Engineer: This site on desulfoferrodoxin, an iron-binding protein from Clostridia, mixes acidic and polar loops with exposed hydrophobic side chains. A nanobody has to cover the greasy parts without leaving the polar groups short of partners.

The target sequence is: MELKFYVCEHCGNMVEMVKSSGVPMMCCGQKMTEIIPGTVDAAREKHVPVYEVNGNAVLVRVGAVEHPMQDVHYIEWIALQTRQGVQRKALKPGEKPEASFALCEGDEVVAAYAYCNLHGLWKA

The starting nanobody is: QVQLVESGGGLVQAGGSLRLSCAASGFILSAYTMAWYRQAPGKEREWVAAINKSGSSTKYADSVKGRFTISRDNAKNTVYLQMNSLKPEDTAVYYCYVFLYGAYWGQGTQVTVSA

The predicted pose of the binder on its target:
Amino acid sequence: MELKFYVCEHCGNMVEMVKSSGVPMMCCGQKMTEIIPGTVDAAREKHVPVYEVNGNAVLVRVGAVEHPMQDVHYIEWIALQTRQGVQRKALKPGEKPEASFALCEGDEVVAAYAYCNLHGLWKA
Amino acid sequence: QVQLVESGGGLVQAGGSLRLSCAASGFILSAYTMAWYRQAPGKEREWVAAINKSGSSTKYADSVKGRFTISRDNAKNTVYLQMNSLKPEDTAVYYCYVFLYGAYWGQGTQVTVSA
């Protein structure tokens, strides 16, 4: 039930695997490689997302200590996985490293993901 | 396949200058933000500078701001670090860095600044 993200290390194309057949995805003549959350040696308190649920609203912040949002070093997007689906919001330098999401009735949070352009993928 | 090869390190007197180069291969450099890190003896690796894909935006650690300049030549697949007004505390192994699907580091180049 984890979300899976792949990148072409040559060109930087990034995809989420919505449905896997088991056949490797190819880009630039080579297999796309899965980005594994939490594998980069960087400050966990600034990268691991934290979230609060208040009624049907979910606020995800990255992280417990605010991550930089500079042109060269920022959180590119935040994704919220719920039992009923997935929502993703892109962020730009200069914005707060956070995103708000709404839950449909009967839904609940499964995981939150954040992607840093220098330090990779992180999950909570 | 993916390689980052640093060069240009050496021994220099305080107040001197050095220019580091990072030759990149195996990926399209212009698709990625690039960074320099350094590691002094007995210390953890620390970020020094970063430059966005086009080279239009740069950022520096406070300890080097105003003295170091990061640049890139995407046509030559090379990133540079111009280091001016060097201090003994700049002594470290300097590493070129990129995140692709995981962290990639060069082998490092030693910079030694004597008093």

Analyst: Everything here, structure and outcome alike, is a computer prediction of binding rather than a measurement. Residues are numbered sequentially along each chain, with no antibody scheme.

Engineer: What happens with G102R in the nanobody's CDR3? The glycine has no steady contact with the target.

Analyst: Predicted binding is improved, and this mutant becomes the working design. The arginine makes no steady contact either, so contacts don't explain the gain. A longer-range attraction to the acidic site is one possibility.

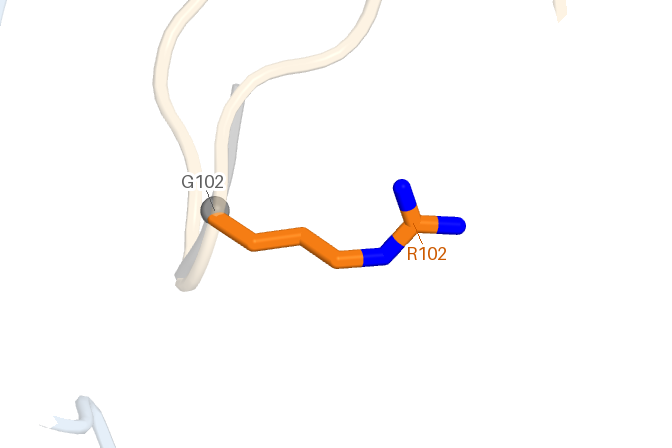
G102R, with no target residue close enough to draw; close-ups show the old side chain in gray, the new in orange and target residues in blue. In every panel, a dashed line is a polar contact in that particular model; a bond that most other predictions lack is treated as absent in the text.

Engineer: And S57K in CDR2, where the serine rests against target D71?

Analyst: Predicted binding is essentially unchanged, so we keep serine. The lysine also lies against D71, but forms no salt bridge despite the opposite charge.

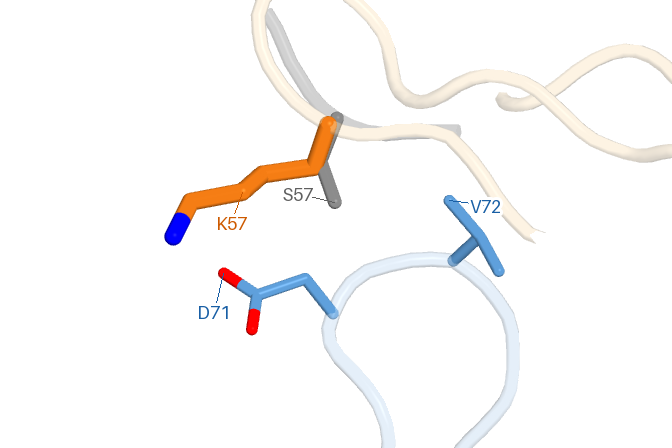
S57K beside target D71 and V72.

Engineer: In CDR1, Y32 hydrogen-bonds to the backbone of target C8, E9 and G12, and sits against G12. What does Y32R do?

Analyst: That mutant is more likely to bind, by the model, and R32 joins the working design. Yet the arginine only grazes target V7, C8, E9 and G12. The contacts don't account for the gain, though added positive charge may help.

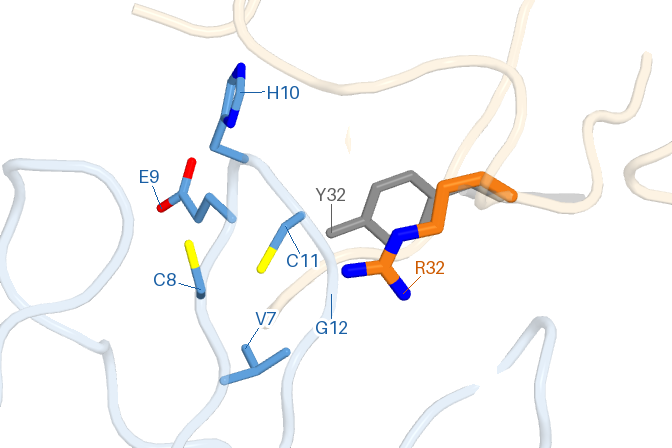
Y32R near target V7 and residues C8 through G12.

Engineer: What about I51V in CDR2? The isoleucine only brushes target V72.

Analyst: The modelled interface holds level, and I51 stays. Valine is just as distant, so the missing methylene probably matters little to the target.

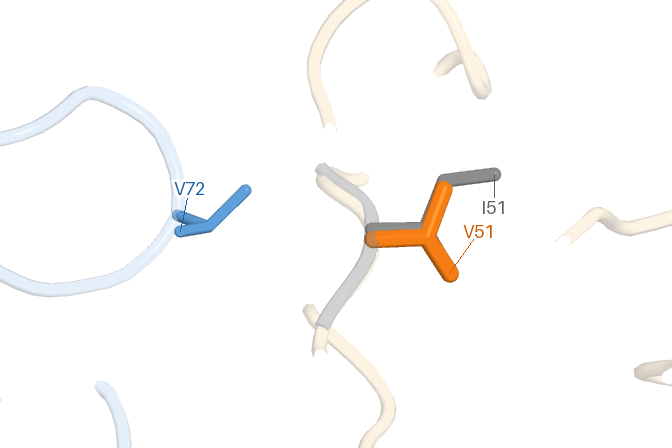
I51V near target V72.

Engineer: The nanobody's T33, in CDR1, contacts target V72 and L118 and hydrogen-bonds to N117. How does T33A fare?

Analyst: Predicted affinity is about the same, and we retain threonine. Alanine touches only L118. Nanobody A50 leaves V72 and Y97 stops packing on L118, but N52 meets V72 and K59 hydrogen-bonds to target Q70, which may compensate.

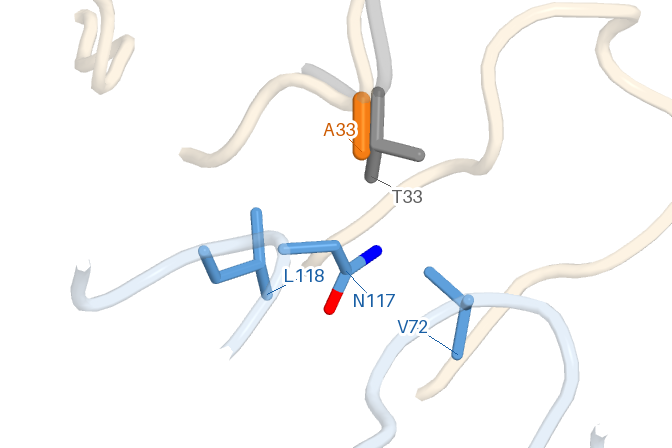
T33A with target V72, N117 and L118.

Engineer: F27 in CDR1 lies against target H10. What comes of F27L?

Analyst: It is expected to hurt, so F27 remains. Leucine hardly reaches target E9 or H10. Nanobody Y37 and Y104 lose their hydrogen bonds to H119 and E9, while contacts around V72 rearrange. A flat ring probably fits the histidine better.

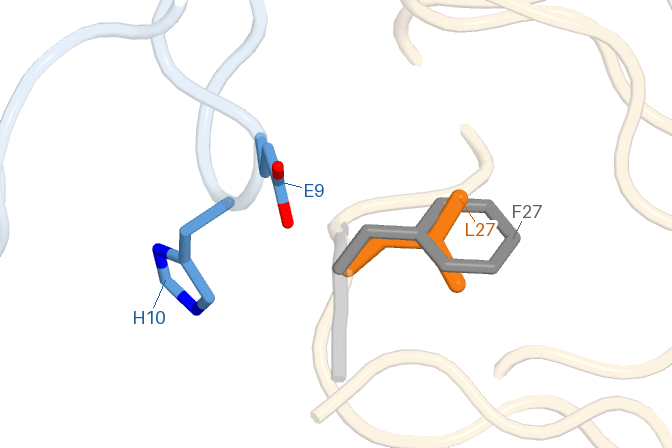
F27L beside target E9 and H10.

Engineer: F99 in CDR3 nestles among target I35, V40, Y115, L118, H119 and G120. What about F99A?

Analyst: Predicted affinity decreases, and the mutation is dropped. Alanine keeps only L118. Nanobody L100 and Y101 pick up contacts, but these apparently cannot replace a ring filling that largely hydrophobic pocket.

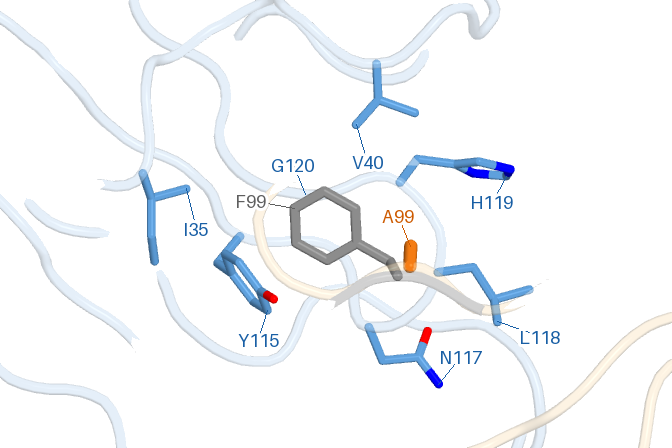
F99A among target I35, V40, Y115 and residues N117 through G120.

Engineer: Suppose S57, against target D71, is changed by S57A?

Analyst: No real change is predicted, so serine stays. Alanine touches D71 too. With lysine also neutral, this position seems tolerant and the hydroxyl dispensable.

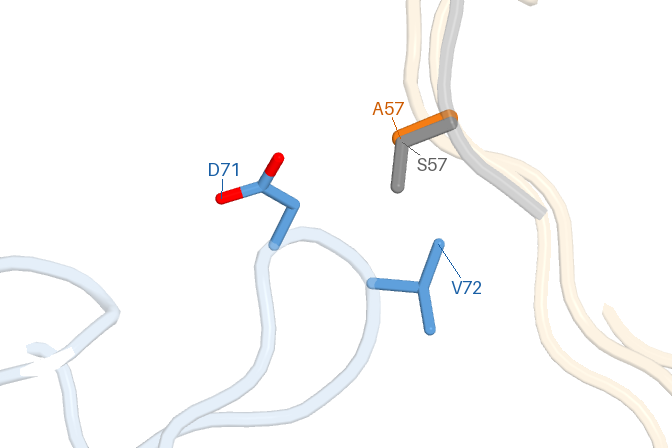
S57A beside target D71 and V72.

Engineer: N52 in CDR2 makes only glancing contact with target D71 and V72. What does N52W give?

Analyst: The modelled interface deteriorates, and we keep asparagine. Tryptophan does press against D71, V72 and Y74, but more contact need not be better. Its bulky, mostly nonpolar ring may be a poor neighbour for the aspartate.

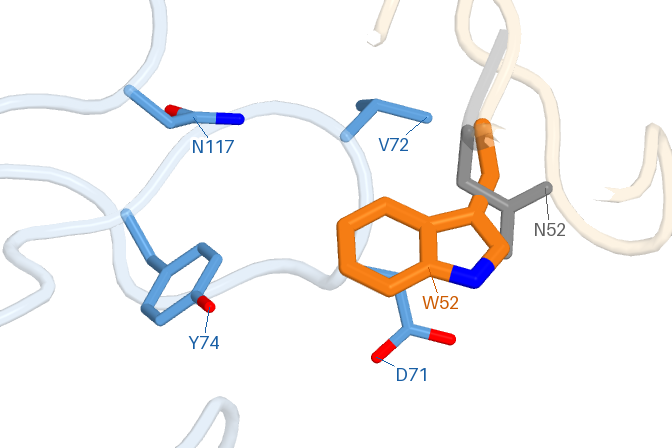
N52W with target D71, V72, Y74 and N117.

Engineer: In CDR3, Y101 leans on target E9 and the target's own T33. How about Y101S?

Analyst: Predicted affinity increases greatly, and S101 enters the working design. Serine keeps both contacts and hydrogen-bonds to E9 through its side chain and its backbone. A small donor probably lets the loop settle around the carboxylate as the tyrosine ring could not.

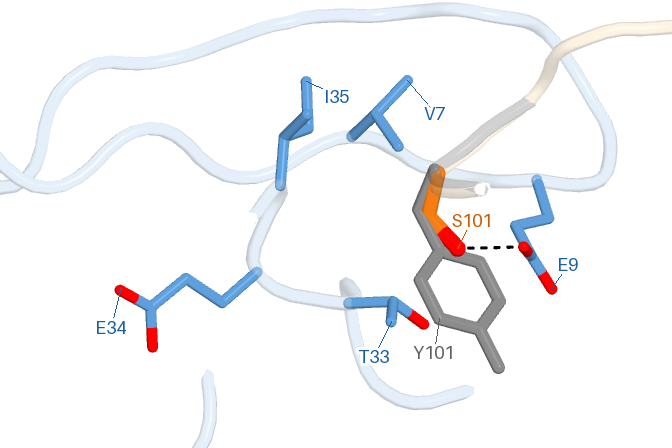
Y101S with target V7, E9, T33, E34 and I35.

Engineer: In this working design, nanobody T33 touches target V72 and L118, with no bond to N117. What does T33A do here?

Analyst: Again predicted binding is about unchanged, and threonine is kept. Alanine holds L118, nanobody N52 gains V72, and A50 and Y97 lose the same packing as before. The threonine appears nonessential in both backgrounds.

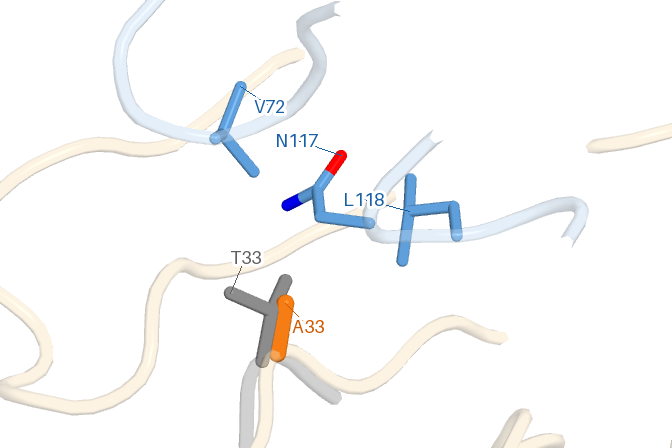
Nanobody T33A with target V72, N117 and L118.

Engineer: L100 in CDR3 rests on target E9. What is the result of L100H?

Analyst: This mutant is less likely to bind, by the model, so leucine stays. Histidine touches E9 and adds a hydrogen bond to its backbone, but nanobody S101 no longer packs against E9. The new bond may come at the cost of that neighbour's fit.

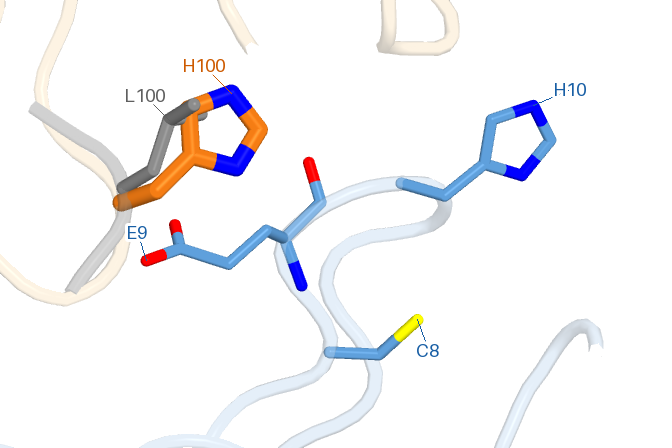
L100H beside target C8, E9 and H10.

Engineer: Returning to F27 and its contact with target H10, what about F27P?

Analyst: Predicted binding is reduced, and proline is not adopted. It still touches H10, but nanobody I28 loses its backbone hydrogen bond to H10, and S101 its backbone bond to E9. Nanobody R32 gains bonds to target Y115 and N117, and T33 to V72. The ring may therefore help position the loop as well as touch the histidine.

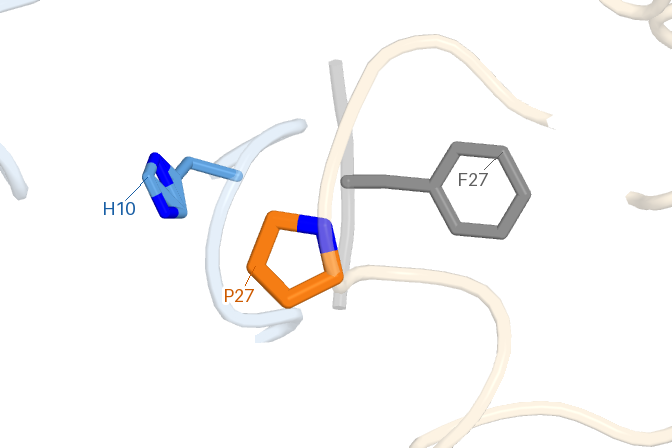
F27P beside target H10, with the old binder laid onto the new pose.

Engineer: And F27V, replacing that same ring on H10?

Analyst: The modelled interface deteriorates here too, leaving F27 in place. Valine scarcely meets target E9 or H10. Nanobody V2 gains contact with E9 and R32 bonds to Y115, but S101 loses its packing on E9. All three nonaromatic replacements fall short, which suggests the ring matters.

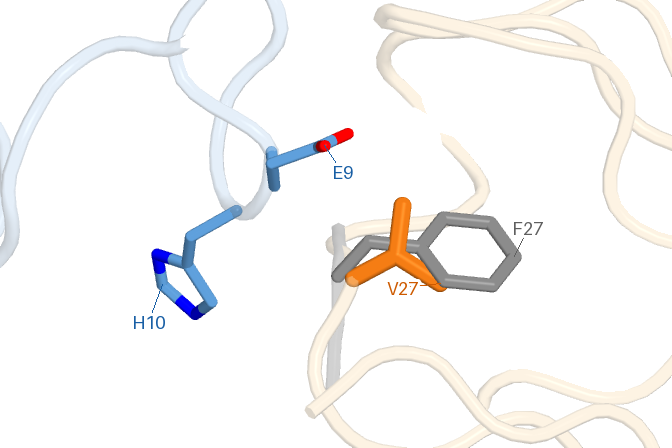
F27V beside target E9 and H10.

Engineer: What does F99Y do, where phenylalanine occupies the pocket from target I35 and V40 across to G120?

Analyst: It is expected neither to help nor to hurt, and F99 is retained. Tyrosine loses I35 but keeps V40, Y115, L118, H119 and G120. Set beside alanine, this suggests the pocket needs the ring and tolerates a hydroxyl.

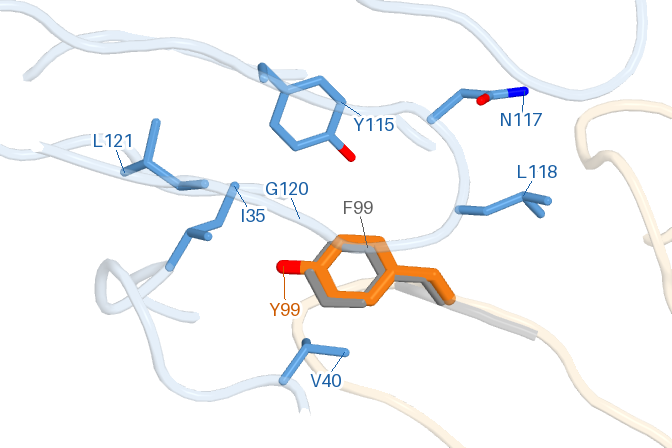
F99Y among target I35, V40, Y115, N117, L118, G120 and L121.

Engineer: Nanobody N52 now hydrogen-bonds to target D71. What happens with N52L?

Analyst: Predicted affinity decreases sharply, so asparagine stays. Leucine lies against V72 and cannot bond to D71, while nanobody S57 trades its packing on D71 for a hydrogen bond. Together with tryptophan, this points to a preference for a compact polar group beside the aspartate.

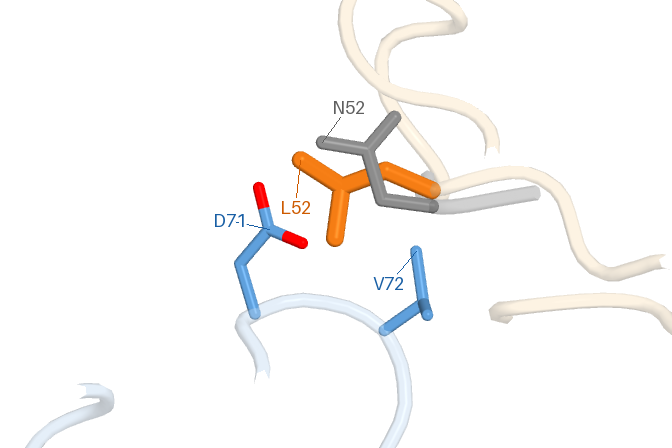
N52L beside target D71 and V72.

Engineer: S101 bonds to target E9 through side chain and backbone, and touches target T33. How does S101N compare?

Analyst: It is expected to hurt, and we keep serine. Asparagine still touches both residues, but its hydrogen bonds go to target T33 and the E34 backbone. Losing the bonds to E9 is the likely cost.

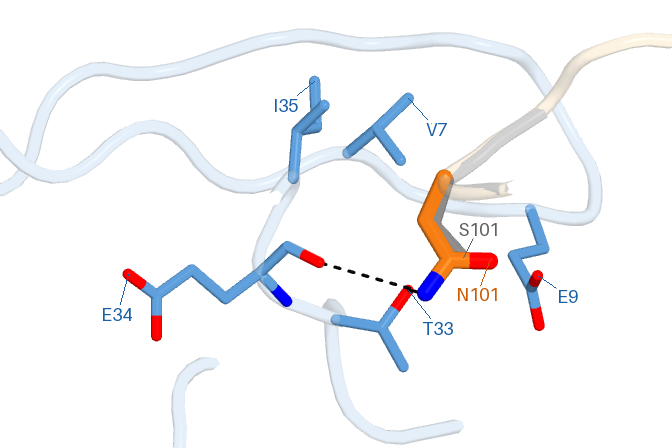
S101N with target V7, E9, T33, E34 and I35.

Engineer: And S101D, in place of that serine bonded to target E9?

Analyst: Predicted binding is reduced, so serine stands. Aspartate bonds to target T33 but loses the bonds to E9 and puts a negative charge beside it. Nanobody Y104 also stops packing on E9. Repulsion probably contributes, although neutral asparagine shows that a loss can occur without it.

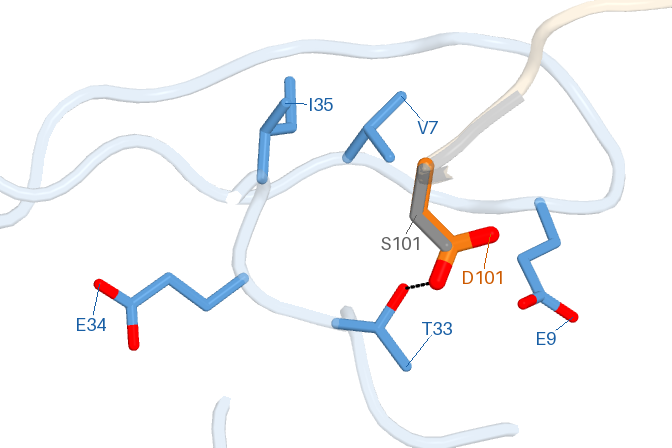
S101D with target V7, E9, T33, E34 and I35.

Engineer: Which design comes out best overall?

Analyst: It is Y32R/Y101S/G102R, with a confidently modelled interface and predicted binding far better than the start.

Its sequence is: QVQLVESGGGLVQAGGSLRLSCAASGFILSARTMAWYRQAPGKEREWVAAINKSGSSTKYADSVKGRFTISRDNAKNTVYLQMNSLKPEDTAVYYCYVFLSRAYWGQGTQVTVSA

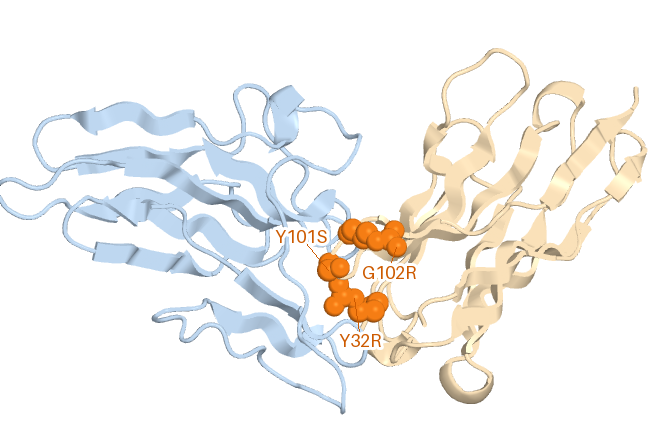
The whole final complex, with the target pale blue, the binder pale orange and side chains that differ from the start as orange spheres.

Engineer: So what does this target want from a binder?

Analyst: The predictions favor an aromatic ring at nanobody position 99, in the pocket around target V40, Y115 and L118, and phenylalanine at 27 against target H10. They favor serine at 101 donating to target E9, leucine beside it at 100, and asparagine at 52 facing target D71. Arginines at 32 and 102 are expected to help, for reasons the contacts leave open.

Nanobody I28, Y37, Y97 and Y104 supply further modelled hydrogen bonds, though no mutant tests them. Positions 33, 51 and 57 tolerate the changes tried. The predictions advise against removing either ring, against bulky or greasy residues at 52, and against larger or acidic residues at 101.